Q: A tryptophan and a pair of phenylalanines mark a mostly helical patch on the DUF6922 domain-containing protein from Sporomusaceae, the target of a nanobody.

Target: MAQARLPERMKRLFWDVDFASVNCHLHRDFIVERVLNMGDMEDLAWLWRTFTAAEICQVVRTSRRLTKKTARCWQAFFGLAEEEMACFGRYSTQIDGIY

Starting nanobody: QVQLQESGGGLVQPGGSLRLSCAASGRTLSNYIPSWFRQAPGKEREFVAVAAKNAGYNFYADSVQGRFTVSRDDAKNTVYLQMNSLKPEDTAVYYCAIQHPYKPSPDYTYWGQGTQVTVSS

How does the nanobody meet it?

A: Its CDR loops and framework cover the target's Trp48, Phe77 and Phe78. Every structure and change in binding here comes from computer modelling, with nothing measured. Numbering is sequential along each chain, not by an antibody scheme. Edited residues are the binder's, and the baseline is the best design so far.

Q: The first round puts asparagine in place of Phe59, a CDR2 residue against the target's Met41, Leu44, Ala45 and Trp48, and aspartate in place of Pro101, in CDR3 against target Cys57 and Phe78. What happens?

A: Predicted affinity is far lower, with no reliable binding arrangement. Polar groups probably suit these greasy surfaces poorly, though either edit could be responsible.

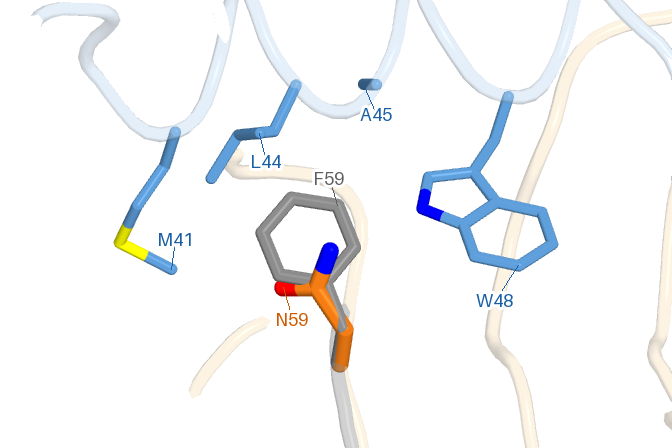
Asparagine in place of Phe59 near target Met41, Leu44, Ala45 and Trp48, with the old side chain gray, the new orange and the target blue. Here and below, any dashes link polar atoms that lie close in one sampled model; the discussion ignores those that don't recur across predictions.

Q: What about arginine in place of Val50, which rests on the target's Trp48 and Phe77?

A: It is computed to be strongly unfavorable, and docking becomes uncertain. A long, charged side chain likely cannot fit between those rings.

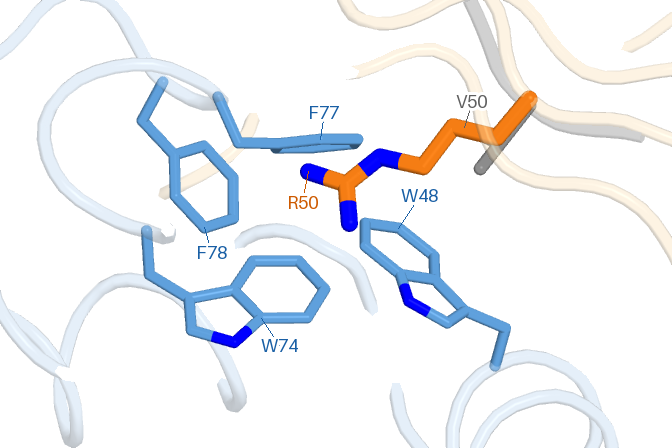
Arginine in place of Val50, with target Trp48, Trp74, Phe77 and Phe78.

Q: And tryptophan in place of Phe59, with tyrosine in place of Ile33, a CDR1 residue touching target Trp48, Ala53, Phe77 and Phe78?

A: Predicted affinity is much lower, and no clear complex emerges. Both edits add bulk, so crowding is plausible.

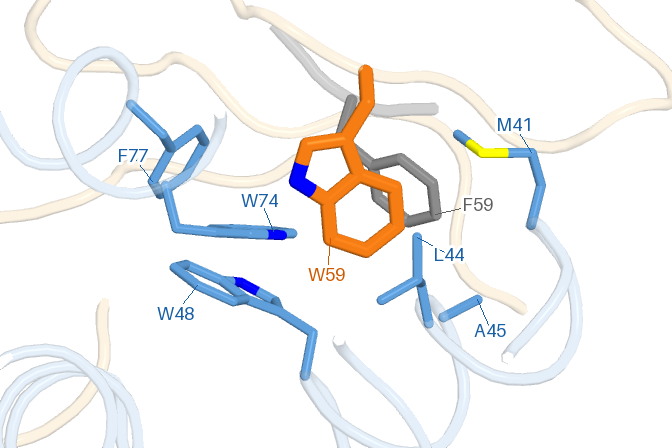
Tryptophan in place of Phe59, with target Met41, Leu44, Trp48 and Phe77.

Q: Binder Ala52 lies against the target's Phe77, while binder Pro104 only grazes target Ala54. How do leucine in place of Ala52 and alanine in place of Pro104 fare?

A: The pair is computed to be very unfavorable, leaving the binder's placement unresolved. Leucine may be too large, or CDR3 may miss proline's stiffness.

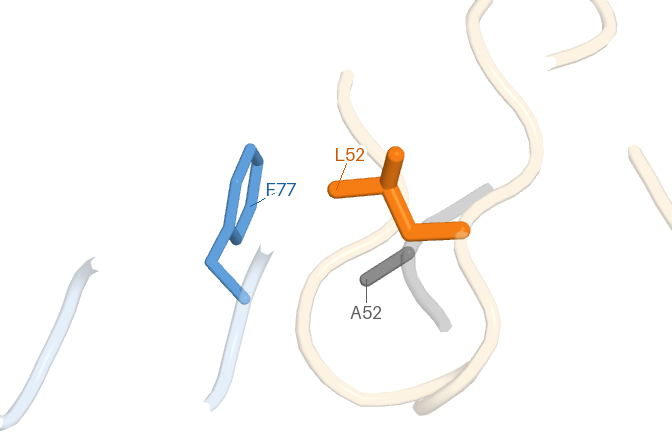
Leucine in place of Ala52, beside target Phe77.

Q: Next come isoleucine in place of Val50 and phenylalanine in place of Lys53, which hydrogen-bonds backbone to backbone with target Phe77 and touches Phe78 and Gly79. The result?

A: Far lower predicted affinity, without a dependable pose. Either larger group might disturb how CDR2 sits against the target.

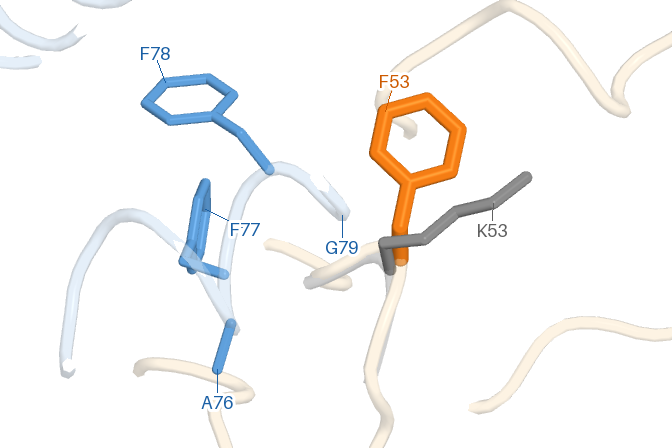
Phenylalanine in place of Lys53, with target Ala76, Phe77, Phe78 and Gly79.

Q: What of tyrosine in place of Phe59, plus alanine in place of Asn54, which hydrogen-bonds to the backbone of target Ala76?

A: Predicted affinity is lower, and the nanobody docks differently. Its Tyr59 now meets target His25, and its Ala54 just brushes target Gln58. Losing the hydrogen bond or adding a hydroxyl to an oily patch could explain the move.

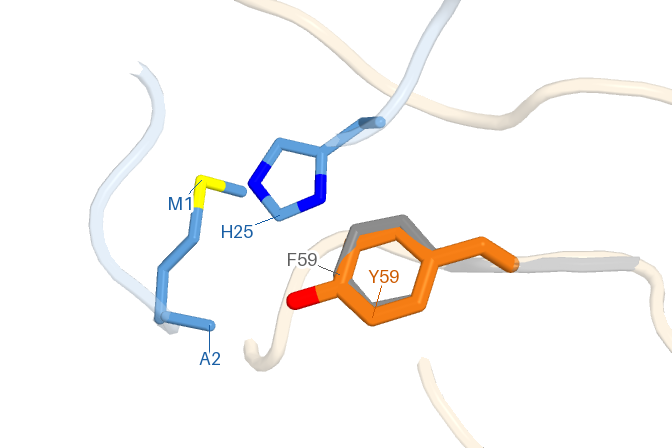
Tyrosine in place of Phe59 near target Met1, Ala2 and His25, with the old binder laid onto the new pose.

Q: Binder Tyr57, in CDR2, covers the target's Cys73, Ala76 and Phe77. What does isoleucine in place of Tyr57 do?

A: It is computed to be highly unfavorable, with no trustworthy docking. Isoleucine branches close to the backbone, which may not suit this stretch of the loop.

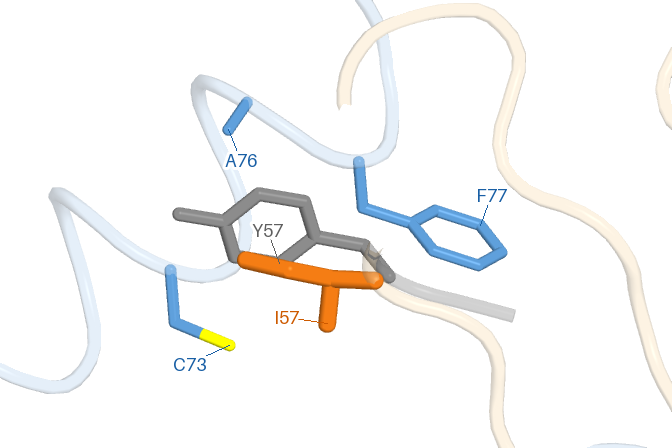
Isoleucine in place of Tyr57, with target Cys73, Ala76 and Phe77.

Q: How about tyrosine in place of Ala52, with arginine in place of Gln99, a CDR3 residue hydrogen-bonded to the backbone of target Ala53?

A: Predicted affinity is again far lower, and the complex is ill-defined. The ring may collide with target Phe77, or arginine may spoil that hydrogen bond.

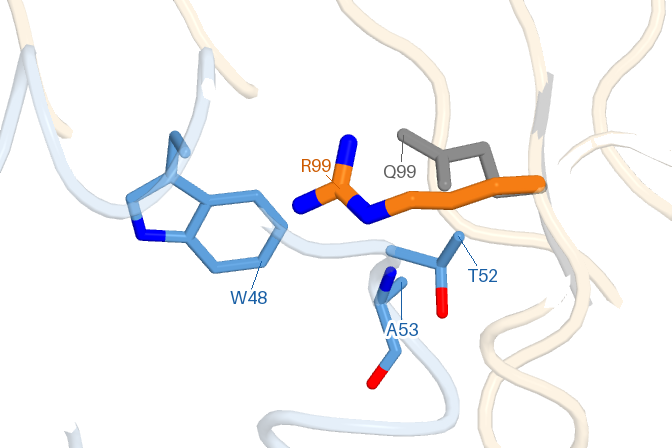
Arginine in place of Gln99, with target Trp48, Thr52 and Ala53.

Q: And valine in place of Ala52, beside target Phe77, with tryptophan in place of Phe59?

A: This is computed to be strongly unfavorable, with no settled pose. Every enlargement at these positions has fared poorly, suggesting tight space, but none comes alone.

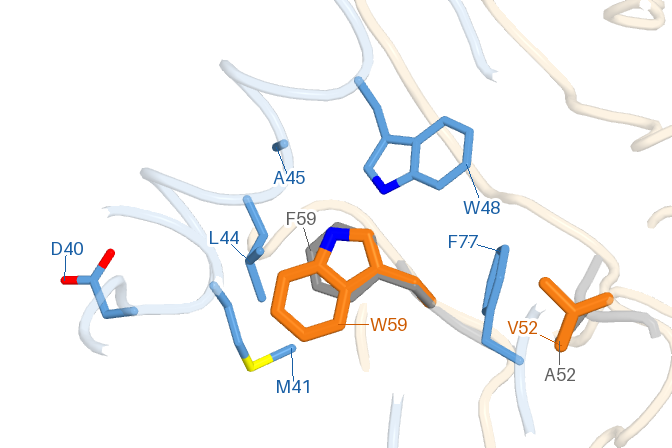
Tryptophan in place of Phe59 and valine in place of Ala52, with target Met41, Leu44, Trp48 and Phe77.

Q: Now take arginine in place of Asn54, by target Ala76, and glutamate in place of Pro104, by target Ala54. What follows?

A: Predicted affinity is higher, and both edits enter the baseline. Binder Arg54 touches Ala76 without the old hydrogen bond. Binder Glu104 rests on target Ala54 and forms a salt bridge with target Arg28, despite the like charge of target Glu55 nearby. That bridge may help, though the edits are not separated.

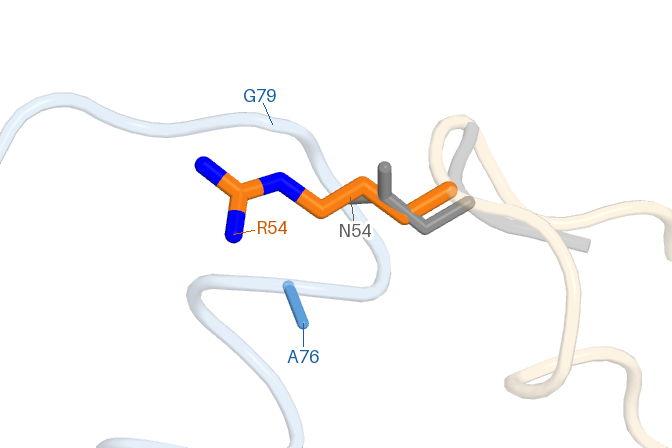
Arginine in place of Asn54, with target Ala76 and Gly79.

Q: What about isoleucine in place of Phe59, on the target's Met41, Leu44, Ala45 and Trp48?

A: Predicted affinity is about the same, so the baseline stands. Isoleucine trades Ala45 for target Trp74 and Phe77, and binder Asp62 meets target Glu42, while the Arg28 salt bridge disappears. Hydrophobic packing seems to serve here without a ring.

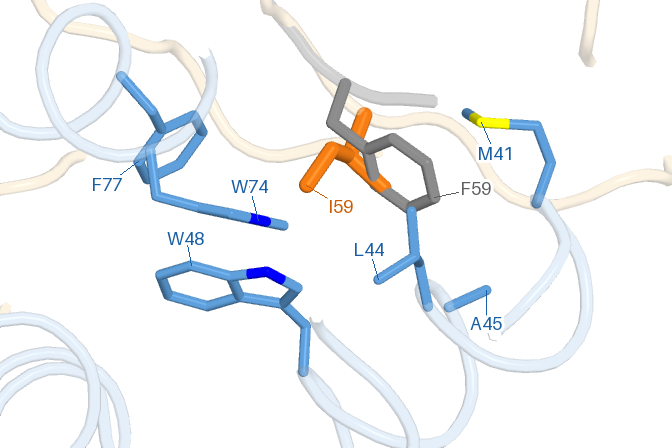
Isoleucine in place of Phe59, with target Met41, Leu44, Trp48, Trp74 and Phe77.

Q: And phenylalanine in place of Tyr57, over target Cys73, Ala76 and Phe77?

A: It is computed to be roughly neutral and is not kept. Only the Ala76 contact remains, so the hydroxyl and the other contacts appear dispensable.

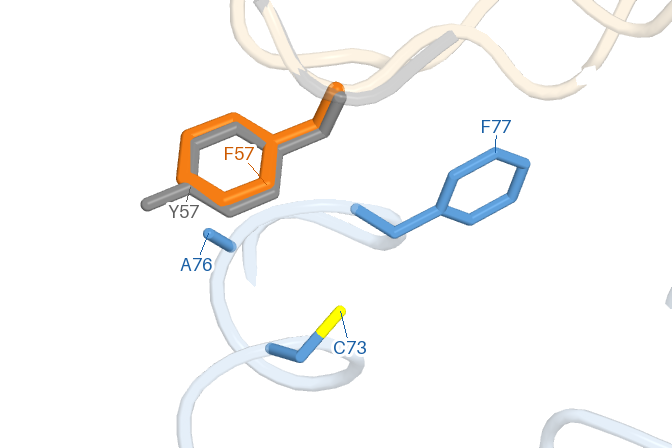
Phenylalanine in place of Tyr57, with target Cys73, Ala76 and Phe77.

Q: What comes of arginine in place of Tyr57 together with arginine in place of Pro101, which lies on target Cys57 and Phe78?

A: The pair is computed to be favorable and joins the baseline. Binder Arg57 hardly reaches target Phe77, but Arg101 hydrogen-bonds to the backbone of target Phe78 and Gly79. Binder His100 gains a backbone bond with target Ala54, Phe59 shifts from target Trp48 to Trp74 and Phe77, and Arg54 leaves target Ala76. Arginine plausibly suits the carbonyls exposed at this helix end, though neither edit is isolated.

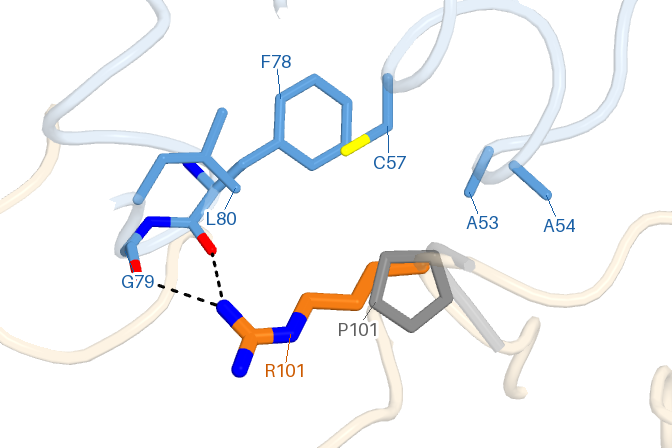
Arginine in place of Pro101, with target Cys57, Phe78 and Gly79.

Q: Binder Glu104 pairs with target Arg28 and touches Ala54 and Glu55. What does serine in place of Glu104 do?

A: Predicted affinity is far lower, and the pose becomes doubtful. Short, neutral serine cannot make the salt bridge. That may be only part of the reason, since the Ile59 variant loses the bridge at no net cost.

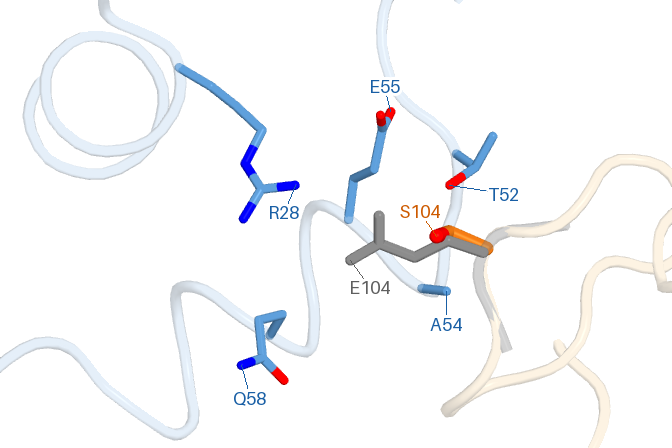
Serine in place of Glu104, with target Arg28, Ala54 and Glu55.

Q: And isoleucine in place of Ala55, a CDR2 residue that skims target Ala76?

A: It is computed to be very unfavorable, with no convincing complex. So faint a contact explains little; the loop may not accommodate a branched residue.

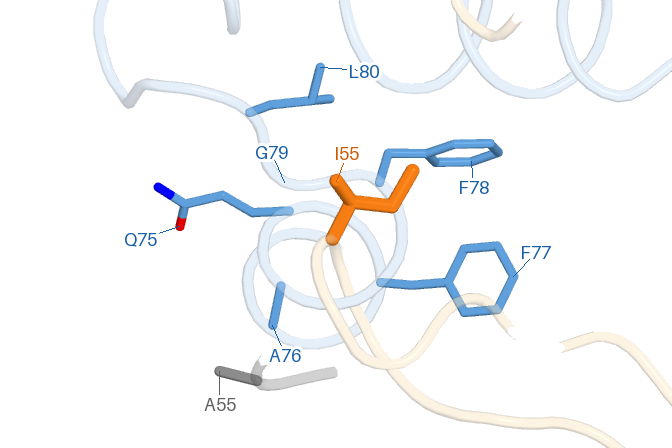
Isoleucine in place of Ala55, with target Ala76, Phe77 and Gly79.

Q: What of glycine in place of Ala51, which grazes target Phe77, and phenylalanine in place of Gly56, which grazes Ala76 and Phe77?

A: Much lower predicted affinity, and no reliable docking. Glycine allows backbone angles other residues resist, so adding one and removing another may reshape CDR2.

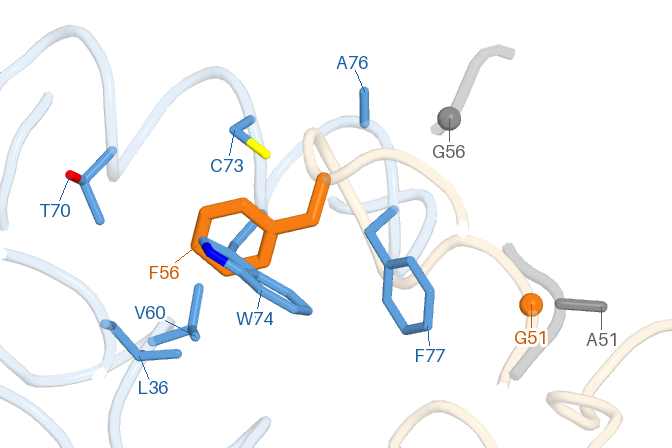
Phenylalanine in place of Gly56 and glycine in place of Ala51, with target Cys73, Trp74, Ala76 and Phe77.

Q: Binder Thr109, in CDR3, has no lasting contact with the target. How does valine in place of Thr109 fare?

A: Predicted affinity is higher, and valine enters the baseline. It packs against target Thr52, while binder Phe59 loses target Met41. Exchanging a hydroxyl for a methyl keeps the shape and probably eases burial.

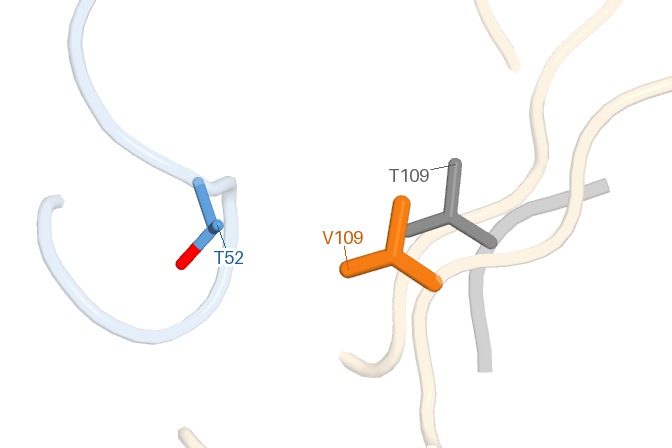
Valine in place of Thr109, beside target Thr52.

Q: And serine in place of Lys53, which holds target Phe77 by the backbone and touches Phe78?

A: Predicted affinity is essentially unchanged, so lysine stays. Serine keeps the backbone pairing and hydrogen-bonds to the main chain of target Ala76, Phe77 and Gly79, while binder Phe59 regains target Met41. These gains may merely offset the lost Phe78 packing.

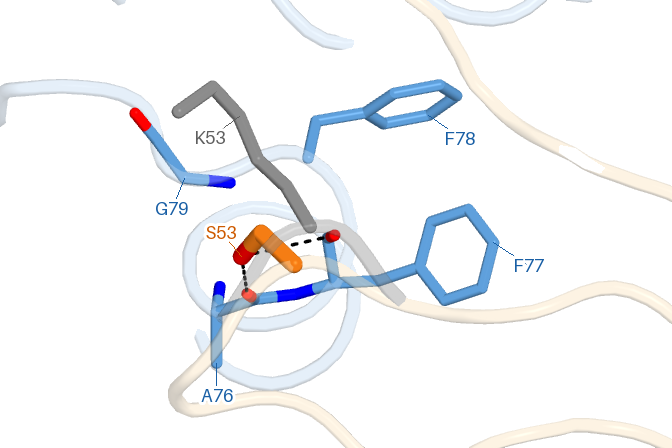
Serine in place of Lys53, with target Ala76, Phe77, Phe78 and Gly79.

Q: Which design comes out best?

A: The one carrying Arg54, Arg57, Arg101, Glu104 and Val109, with predicted affinity far higher than at the start.

Final nanobody: QVQLQESGGGLVQPGGSLRLSCAASGRTLSNYIPSWFRQAPGKEREFVAVAAKRAGRNFYADSVQGRFTVSRDDAKNTVYLQMNSLKPEDTAVYYCAIQHRYKESPDYVYWGQGTQVTVSS

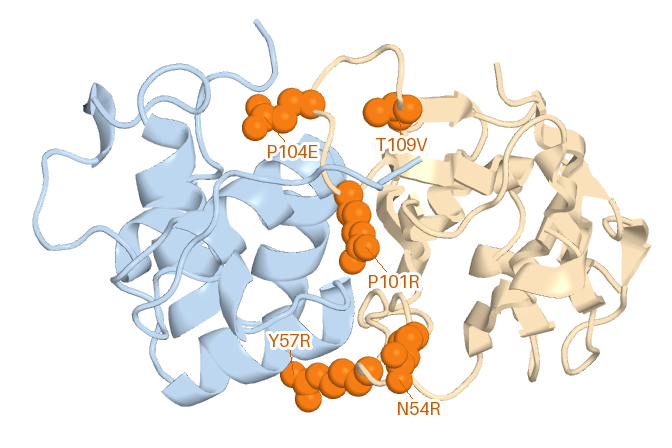
The final complex, target pale blue and binder pale orange, with changed side chains as orange spheres.

Q: What does this target want from a binder?

A: The predictions favor a snug hydrophobic core over the target's Trp48, Phe77 and Phe78, built from binder Ile33, Phe37, Phe47, Val50 and a small Ala52, with phenylalanine or isoleucine at 59. Around it they favor hydrogen bonds to the target's backbone from binder positions 53, 99, 100 and 101, with Tyr102 reaching target Glu84, glutamate at 104 facing target Arg28, and valine at 109 against target Thr52.

They disfavor arginine at binder position 50, isoleucine at 55 or 57, and serine at 104. Extra bulk in the core and shifted CDR2 glycines also look costly, though that evidence comes only from paired edits.